The target is a toxin from Sulfolobaceae, with the sequence: MAEEWKLVFHIKIKRLPREFQSDELERIEEALDKLSKMELNELDIKKLEGWNDNENRDIFRIRVGRDIRILVSFDNEKKQIHIWRIARRESVYDE

The starting design is a 93-residue minibinder: MSLKEKLEKAMEKRFEEDEEEIKANGIDEKVAKKLIKEFIKEVVEMGINDAVKEFMRRNRKEAGKINQMEILLVWSFVGDAQAVYEKYERRNQ

Here is the predicted structure of the unmutated complex.
């Protein structure tokens, strides 16, 4: 009995890269699928020190290829994965 | 107001709020609205959690197509829909 975690999106269009290549979009979708299945050992995921979401949960960064980052947090009680940002590394950490 | 009507109102608000970014990025509004309306139909028919799973499966099947800027806007709307759905369930239970 495999139970998938729910993806909850908090993405705004201003924070998305203005242009993705087709292979980049495919990799992002694959990473989100692995997240929903909690296959974290297949993801390049690390905690971002000093970063918390609006509920004071730790924020983790997932590397997708060389240049793309996904920022997430986990709600273990609700089995939810909150997706905060998807952007290139040079802009994903901007406030 | 029905759940469908609330979700469609959220869609129109999203397009109003992001009008400048939609134009600047060359997003085809007709294509984006079609994708969002399909998602709304799925939310009404099967609930938000299953609709998100179906959306992700459909996007993986379509992966590799160039110019998926409309799909990026749909990701943003999924968040709006999740918020609407949560409030709707609280008020109707």
């Amino acid at each position: 009995m495999a139970e998938e975690w729910k993806l909850v999106f908090h993405i705004k269009i201003k924070r998305l890269p203005r242009e993705f290549q087709s292979d980049e979009l495919e990799r992002i979708e694959e990473a989100l699928d692995k997240l929903s299945k909690m296959e974290l050992n297949e993801l390049d995921i690390k905690k971002l020190e000093g970063w918390n979401d609006n509920e004071n949960r730790d924020i983790f960064r997932i590397r997708v290829g060389r240049d793309i980052r996904i920022l997430v947090s986990f709600d273990n009680e609700k089995k939810q994965i909150h997706i905060w940002r998807i952007a290139r590394r040079e802009s994903v950490y901007d406030e | 107001m029905s759940l469908k009507e609330k979700l469609e109102k959220a869609m129109e608000k999203r397009f109003e709020e992001d009008e400048e970014e939609i134009k600047a990025n060359g997003i085809d509004e007709k294509v984006a609205k079609k994708l969002i309306k399909e998602f709304i139909k799925e939310v009404v028919e099967m609930g938000i959690n299953d609709a998100v799973k179906e959306f992700m499966r459909r996007n993986r099947k379509e992966a590799g197509k160039i110019n998926q800027m409309e799909i990026l806007l749909v990701w943003s709307f999924v968040g709006d829909a999740q918020a609407v759905y949560e409030k709707y369930e609280r008020r109707n239970q």

The site comprises a target strand (K6 to F9), a stretch of loop and short helix (I11 to Q21), and a helix bearing L25, E29 and L32. The binder's fourth helix supplies many of the contacts: L72 lies against target L16 and F20, W75 meets target I28, E29 and I86, and Q82 hydrogen-bonds to the strand backbone. Its first helix covers target I13 and K14, and its third reaches target K6, L7 and the helix around E29.

All structures and outcomes here are computed predictions, and no binding was measured. Each design is made from and compared with the best one so far, called the template.

## Design 1

For the N49E/Q68M/I71M variant, binding is predicted to be far worse. In the template, binder N49 rests on target K6 and binder Q68 on target L25, while I71 has no stable partner. The variant has no reliable bound arrangement, so the loss cannot be traced to one replacement.

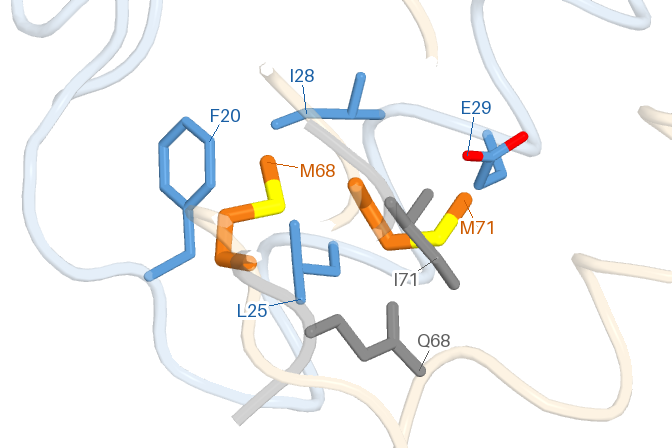
Q68M and I71M overlaid on the template's pose near target F20, L25 and E29, with old side chains gray, new ones orange and target residues blue. Dashes in these pictures mark polar contacts in a single prediction; the text counts only contacts that most of the models share.

## Design 2

With N59D/Q68M/Q82R, the binder is expected to hold the target far less firmly. Binder N59 originally grazes target E29, Q68 contacts target L25, and Q82 hydrogen-bonds to the backbone of target L7 and F9. Aspartate could repel E29, and arginine may not reproduce the amide's bonding geometry, but no dependable complex is available to test either idea.

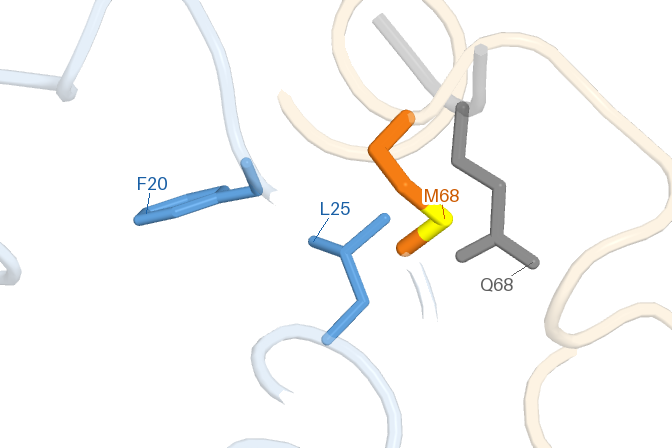
Q68M overlaid on the template's pose beside target F20 and L25.

## Design 3

The predicted outcome of D18V/N25I/W75R is a large loss of affinity. In the binder's first helix, D18 contacts target I13 and N25 skims target R18. The variant's placement is uncertain. One plausible cost is that R75 brings a charge to where tryptophan lay against the nonpolar target residues I28 and I86.

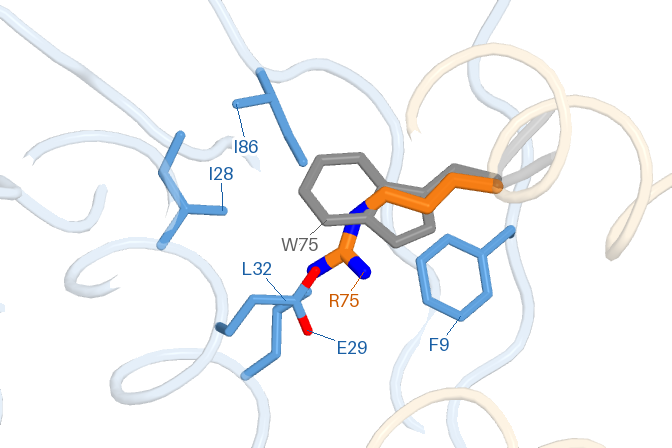
W75R overlaid on the template's pose among target F9, I28, E29, L32 and I86.

## Design 4

Applied to the template, D18W/L72F strongly disfavors computed binding. Both replacements enlarge side chains that already touch the target, D18 at target I13 and L72 at target L16 and F20. Crowding is a reasonable guess, although the variant does not dock convincingly enough to show it.

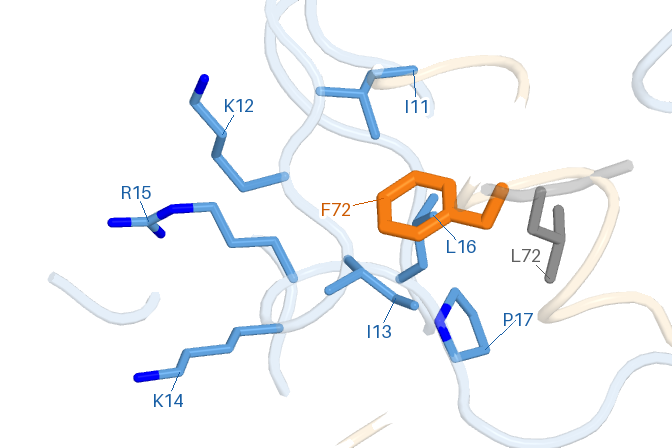
L72F overlaid on the template's pose beside target I11 to P17.

## Design 5

W75Y leaves the design a far stronger predicted binder. Tyrosine keeps the hydrogen bond and packing with target E29, but exchanges target I28 and I86 for F9 and L32. Elsewhere, binder I27, L72 and S76 gain packing against target I13, L25 and I11, respectively. The smaller ring probably lets the fourth helix seat more closely while still offering a donor to the carboxylate. This design becomes the template.

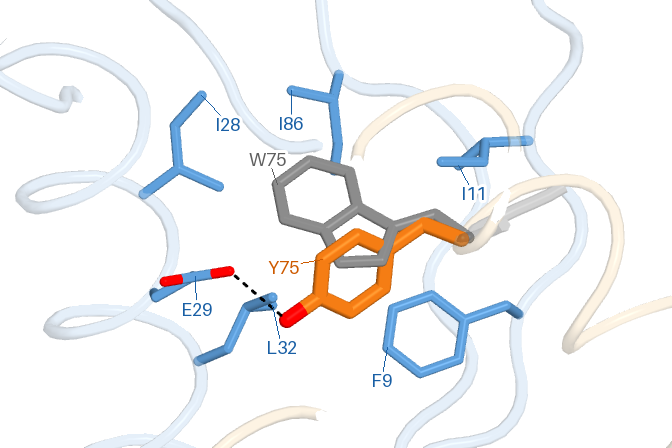
W75Y among target F9, I28, E29, L32 and I86.

## Design 6

Against the target, K65R/L72W makes for a far worse binder in the model. Binder K65 is a loop residue without a lasting contact, whereas L72 sits among target L16, F20 and L25. The bulky indole is therefore the likelier cause, but it is not tested alone and the variant's contacts are unresolved.

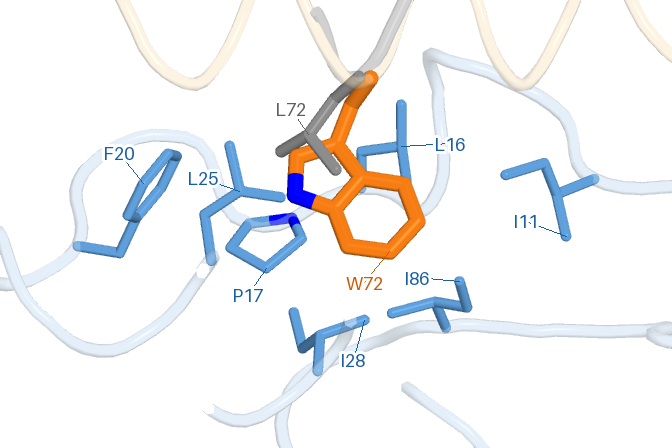
L72W overlaid on the template's pose near target L16, F20 and L25.

## Design 7

For the N25Y variant, predicted binding is about the same. Binder N25 only brushes target R18, whereas tyrosine lies against target I13, L16 and R18 and hydrogen-bonds to the backbone of I13, K14 and L16. Binder L72 meanwhile loses target L16, which may offset the gain. The template is unchanged.

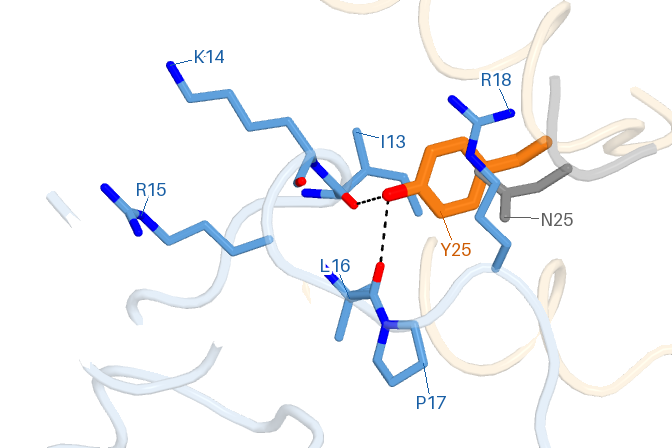
N25Y beside target I13, K14, L16 and R18.

## Design 8

With N25Y/L73F, the binder is predicted to hold the target more firmly. Y25 makes the same backbone hydrogen bonds as in design 7 and also leans on target K14. F73 contacts target I13, as leucine did, and binder S76 loses its hydrogen bond to the backbone of target I11.

The comparison with design 7 credits L73F, at least when Y25 is present, perhaps because the ring covers target I13 more fully. Both replacements join W75Y in the template.

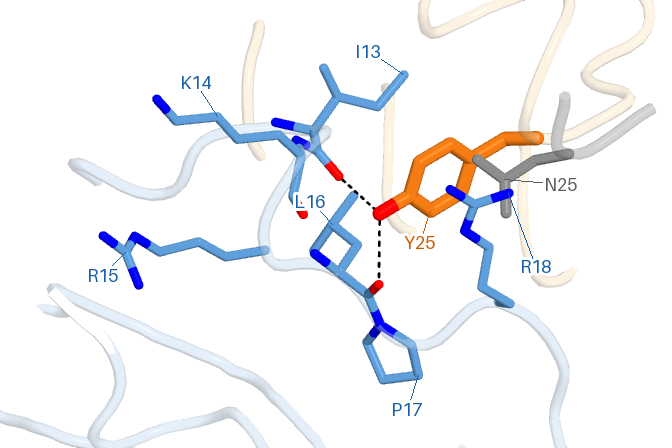
N25Y alongside target I13 to R18.

## Design 9

For L72Y, the computed outcome is a large loss of affinity. Tyrosine retains target L16 and F20 but trades L25 for P17. Binder M69, Y75 and S76 also lose their contacts with target F20, L32 and I11, respectively. These scattered losses suggest that a larger, more polar ring fits this hydrophobic patch poorly and displaces the fourth helix.

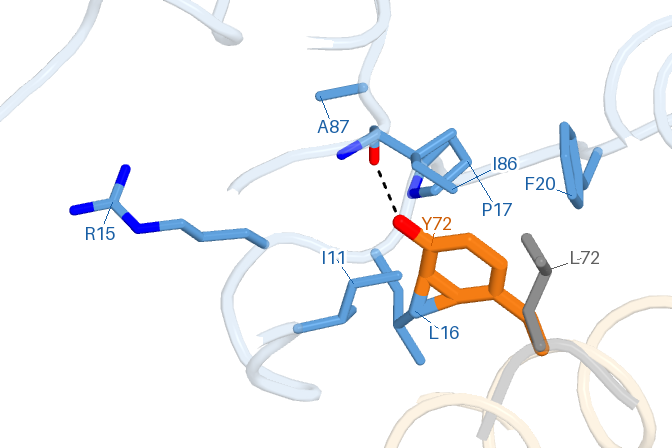
L72Y near target I11, L16, P17 and F20.

## Design 10

Applied to the template, R60L is roughly neutral for predicted binding. This third-helix position gives up its salt bridge to target D33, keeps target E29 and adds E30. The salt bridge thus appears dispensable, and the replacement is not carried forward.

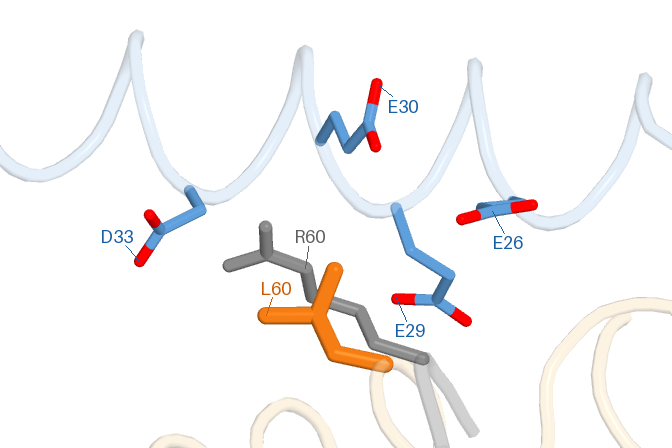
R60L facing target E26, E29, E30 and D33.

## Design 11

Y25W/S76Y is expected to leave the binder far weaker. Tryptophan lacks the hydroxyl that probably links binder Y25 to the target backbone, and tyrosine needs much more room than S76 occupies against target I11. Either could matter, since no trustworthy complex emerges to separate them.

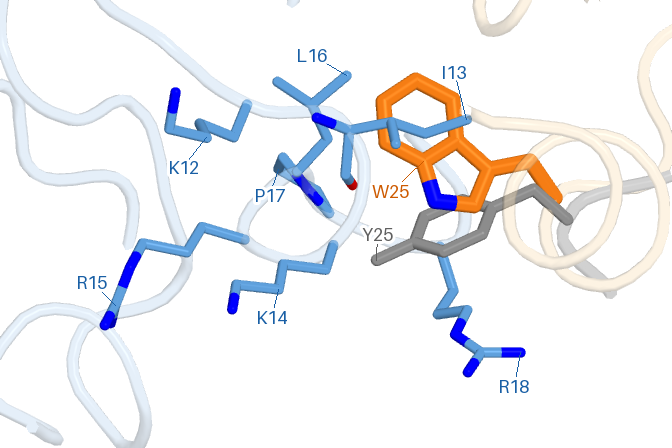
Y25W overlaid on the template's pose beside target K12 to R18.

## Design 12

Against the target, D18L/Q82F makes for a far worse predicted binder. In the template, binder D18 touches target I13, while Q82 rests on target V8 and bonds to the backbone of L7 and F9. A phenylalanine side chain cannot form those hydrogen bonds. That is a plausible cost, although the variant cannot be placed reliably and D18L may contribute.

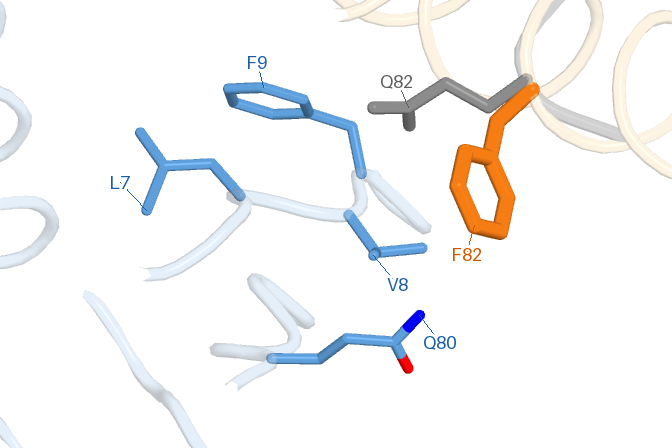
Q82F overlaid on the template's pose near target L7, V8 and F9.

## Design 13

For the D18W/G64N variant, modelled binding is far worse. Tryptophan adds bulk where binder D18 meets target I13. Replacing G64, which is marginally in contact with target S22, may also restrict a binder loop. With the bound geometry undetermined, both explanations are tentative.

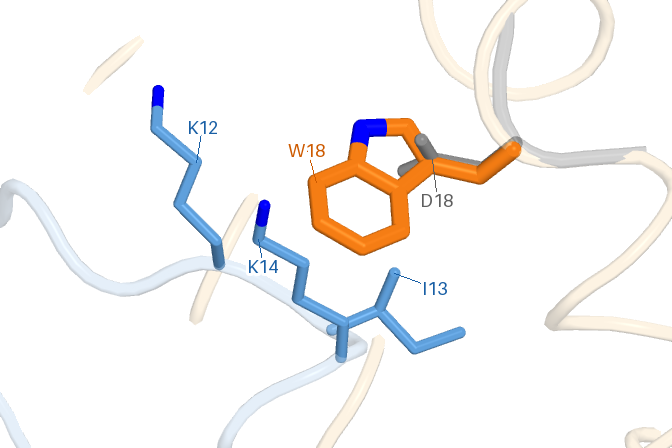
D18W overlaid on the template's pose beside target K12, I13 and K14.

## Design 14

With Q68F/L72H, the binder is computed to hold the target far less firmly. Binder Q68 contacts target F20 and L25 and bonds to the backbone of S22, next to the patch that L72 fills. The variant has no well-defined pose. A polar ring at position 72 would plausibly suit that patch poorly, as in design 9, but Q68F cannot be excluded.

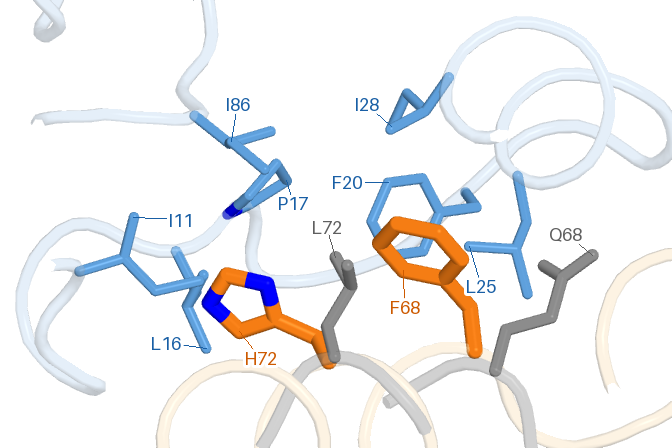
L72H and Q68F overlaid on the template's pose near target L16, F20 and L25.

## Design 15

The prediction for Y25L/Q68P/M69N is little change in affinity. Leucine at binder position 25 still touches target I13, L16 and R18, without the backbone hydrogen bonds. P68 lies against target F20, Q21, S22 and L25. N69 makes only glancing contacts, where methionine covered target P17, R18 and F20.

Binder I27 also loses target I13, and R60 loses target E29 and D33. The contacts do not explain why so many losses are tolerated. The template stays as it is.

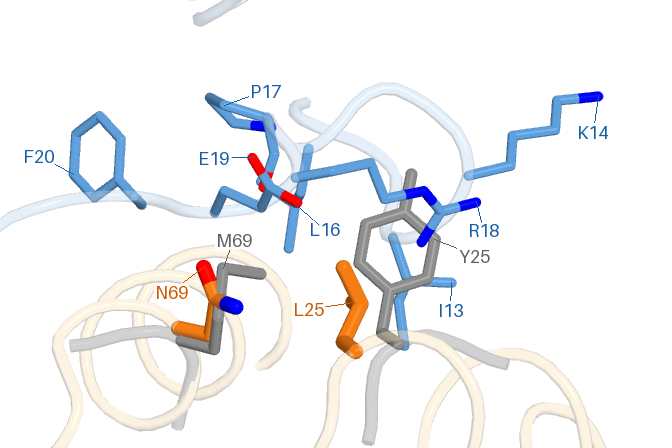
Y25L and M69N near target I13, L16, P17, R18 and F20.

## Design 16

Applied to the template, Q68I/F73L is predicted to be about binding-neutral. I68 exchanges the hydrogen bond to target S22 for packing against Q21 and S22, keeping F20 and L25. L73 still meets target I13, and binder S76 regains its bond to the backbone of target I11, while Y25, R60 and M69 each lose some packing. Isoleucine may compensate for the removal of F73, but neither replacement is kept.

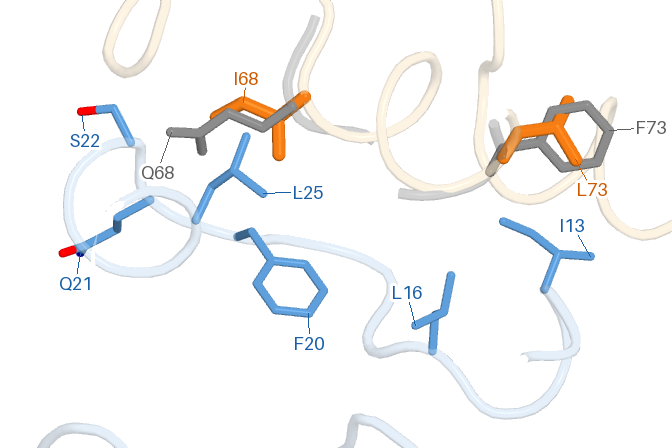
Q68I and F73L near target I13, F20, S22 and L25.

## Design 17

D18E/A24G/F73K leaves a far weaker binder in the prediction. Binder D18 and F73 both contact target I13, and A24 makes a backbone hydrogen bond with target R18. Lysine would put a charge against I13, and glycine could loosen the binder's first helix, though no settled complex supports either inference.

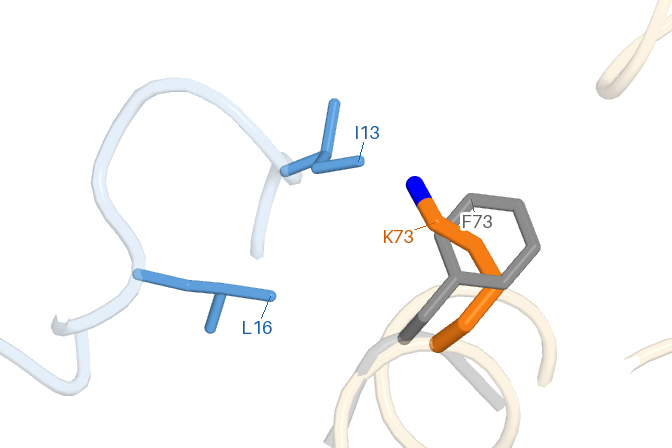
F73K overlaid on the template's pose beside target I13 and L16.

## Design 18

Against the target, A24G/A63L/Q82K is expected to make for a far worse binder. Besides the glycine in the first helix, it enlarges binder loop residue A63 against target E26 and removes the Q82 amide from the target strand. Lysine can donate hydrogen bonds but cannot accept them as glutamine does. The variant's placement is unreliable, so the cause remains open.

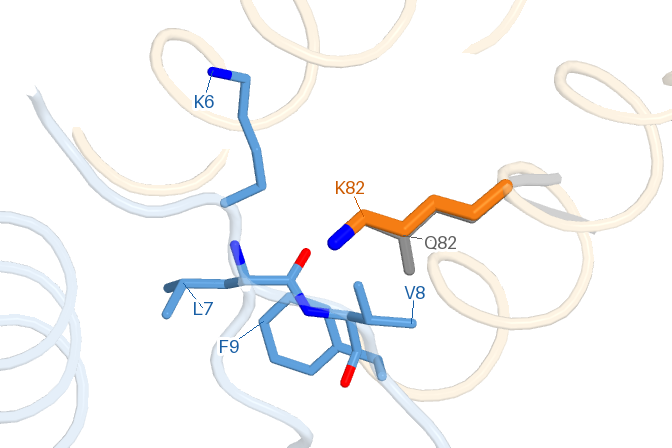
Q82K overlaid on the template's pose beside target K6 to F9.

## Design 19

For the K6E/K34E/Q68P variant, predicted binding is better. Binder positions 6 and 34 have no persistent target contact before or after. P68 keeps target F20 and L25 but gives up the hydrogen bond to S22. Its neighbour M69 gains target L16 and E19 while losing P17, and binder Y25 no longer rests on target K14.

Proline may stiffen the start of the fourth helix, and the glutamates may act through overall charge, but no variant isolates these effects. All three replacements are kept.

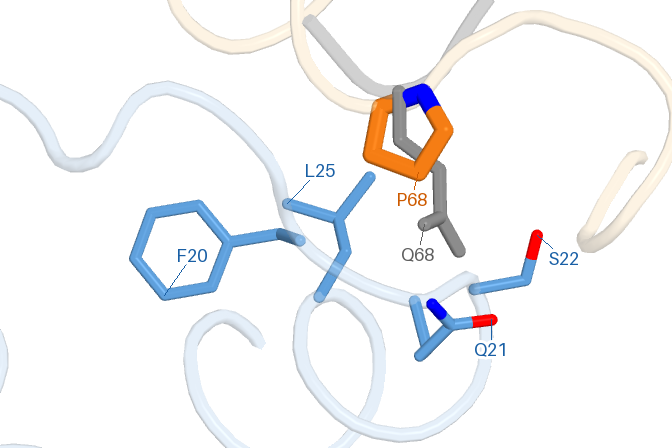
Q68P beside target F20, Q21, S22 and L25.

## The best design

Design 19 ranks highest, with far better predicted binding than the start. It carries K6E/N25Y/K34E/Q68P/L73F/W75Y, and its sequence is: MSLKEELEKAMEKRFEEDEEEIKAYGIDEKVAKELIKEFIKEVVEMGINDAVKEFMRRNRKEAGKINPMEILFVYSFVGDAQAVYEKYERRNQ

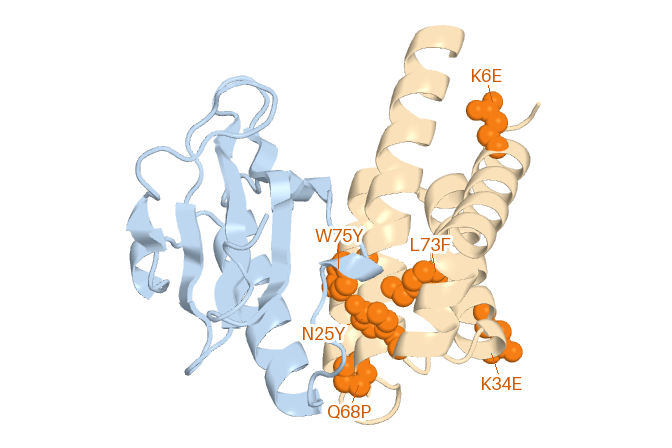
The whole final complex, with the target pale blue, the binder pale orange and the side chains that differ from the start as orange spheres.

## What the target wants

The predictions favor a closely seated fourth helix with side chains of the fitting size. The clearest preference is at binder position 75, where tyrosine does far better than tryptophan, contacting target F9 and L32 and hydrogen-bonding to E29. Position 72 favors leucine against target F20 and L25: tyrosine alone is far worse, as is every combination with another aromatic ring there.

Target I13 is best covered by a hydrophobic residue at binder position 73, with phenylalanine favored alongside Y25. That tyrosine bonds to the target backbone, yet brings no predicted gain by itself. Position 68 accommodates glutamine, isoleucine or proline near target F20 and L25, and the salt bridge from binder R60 appears optional.

On less direct evidence, the predictions favor keeping glutamine at binder position 82 for the backbone of target L7 and F9, aspartate at 18 beside target I13, and a small residue at 76 against target I11. Every variant altering these ranks far worse, though always with other replacements present. The changes to avoid are rings at 72 and, more tentatively, positive charges at 73 or 75, added bulk at 76 and loss of the amide at 82.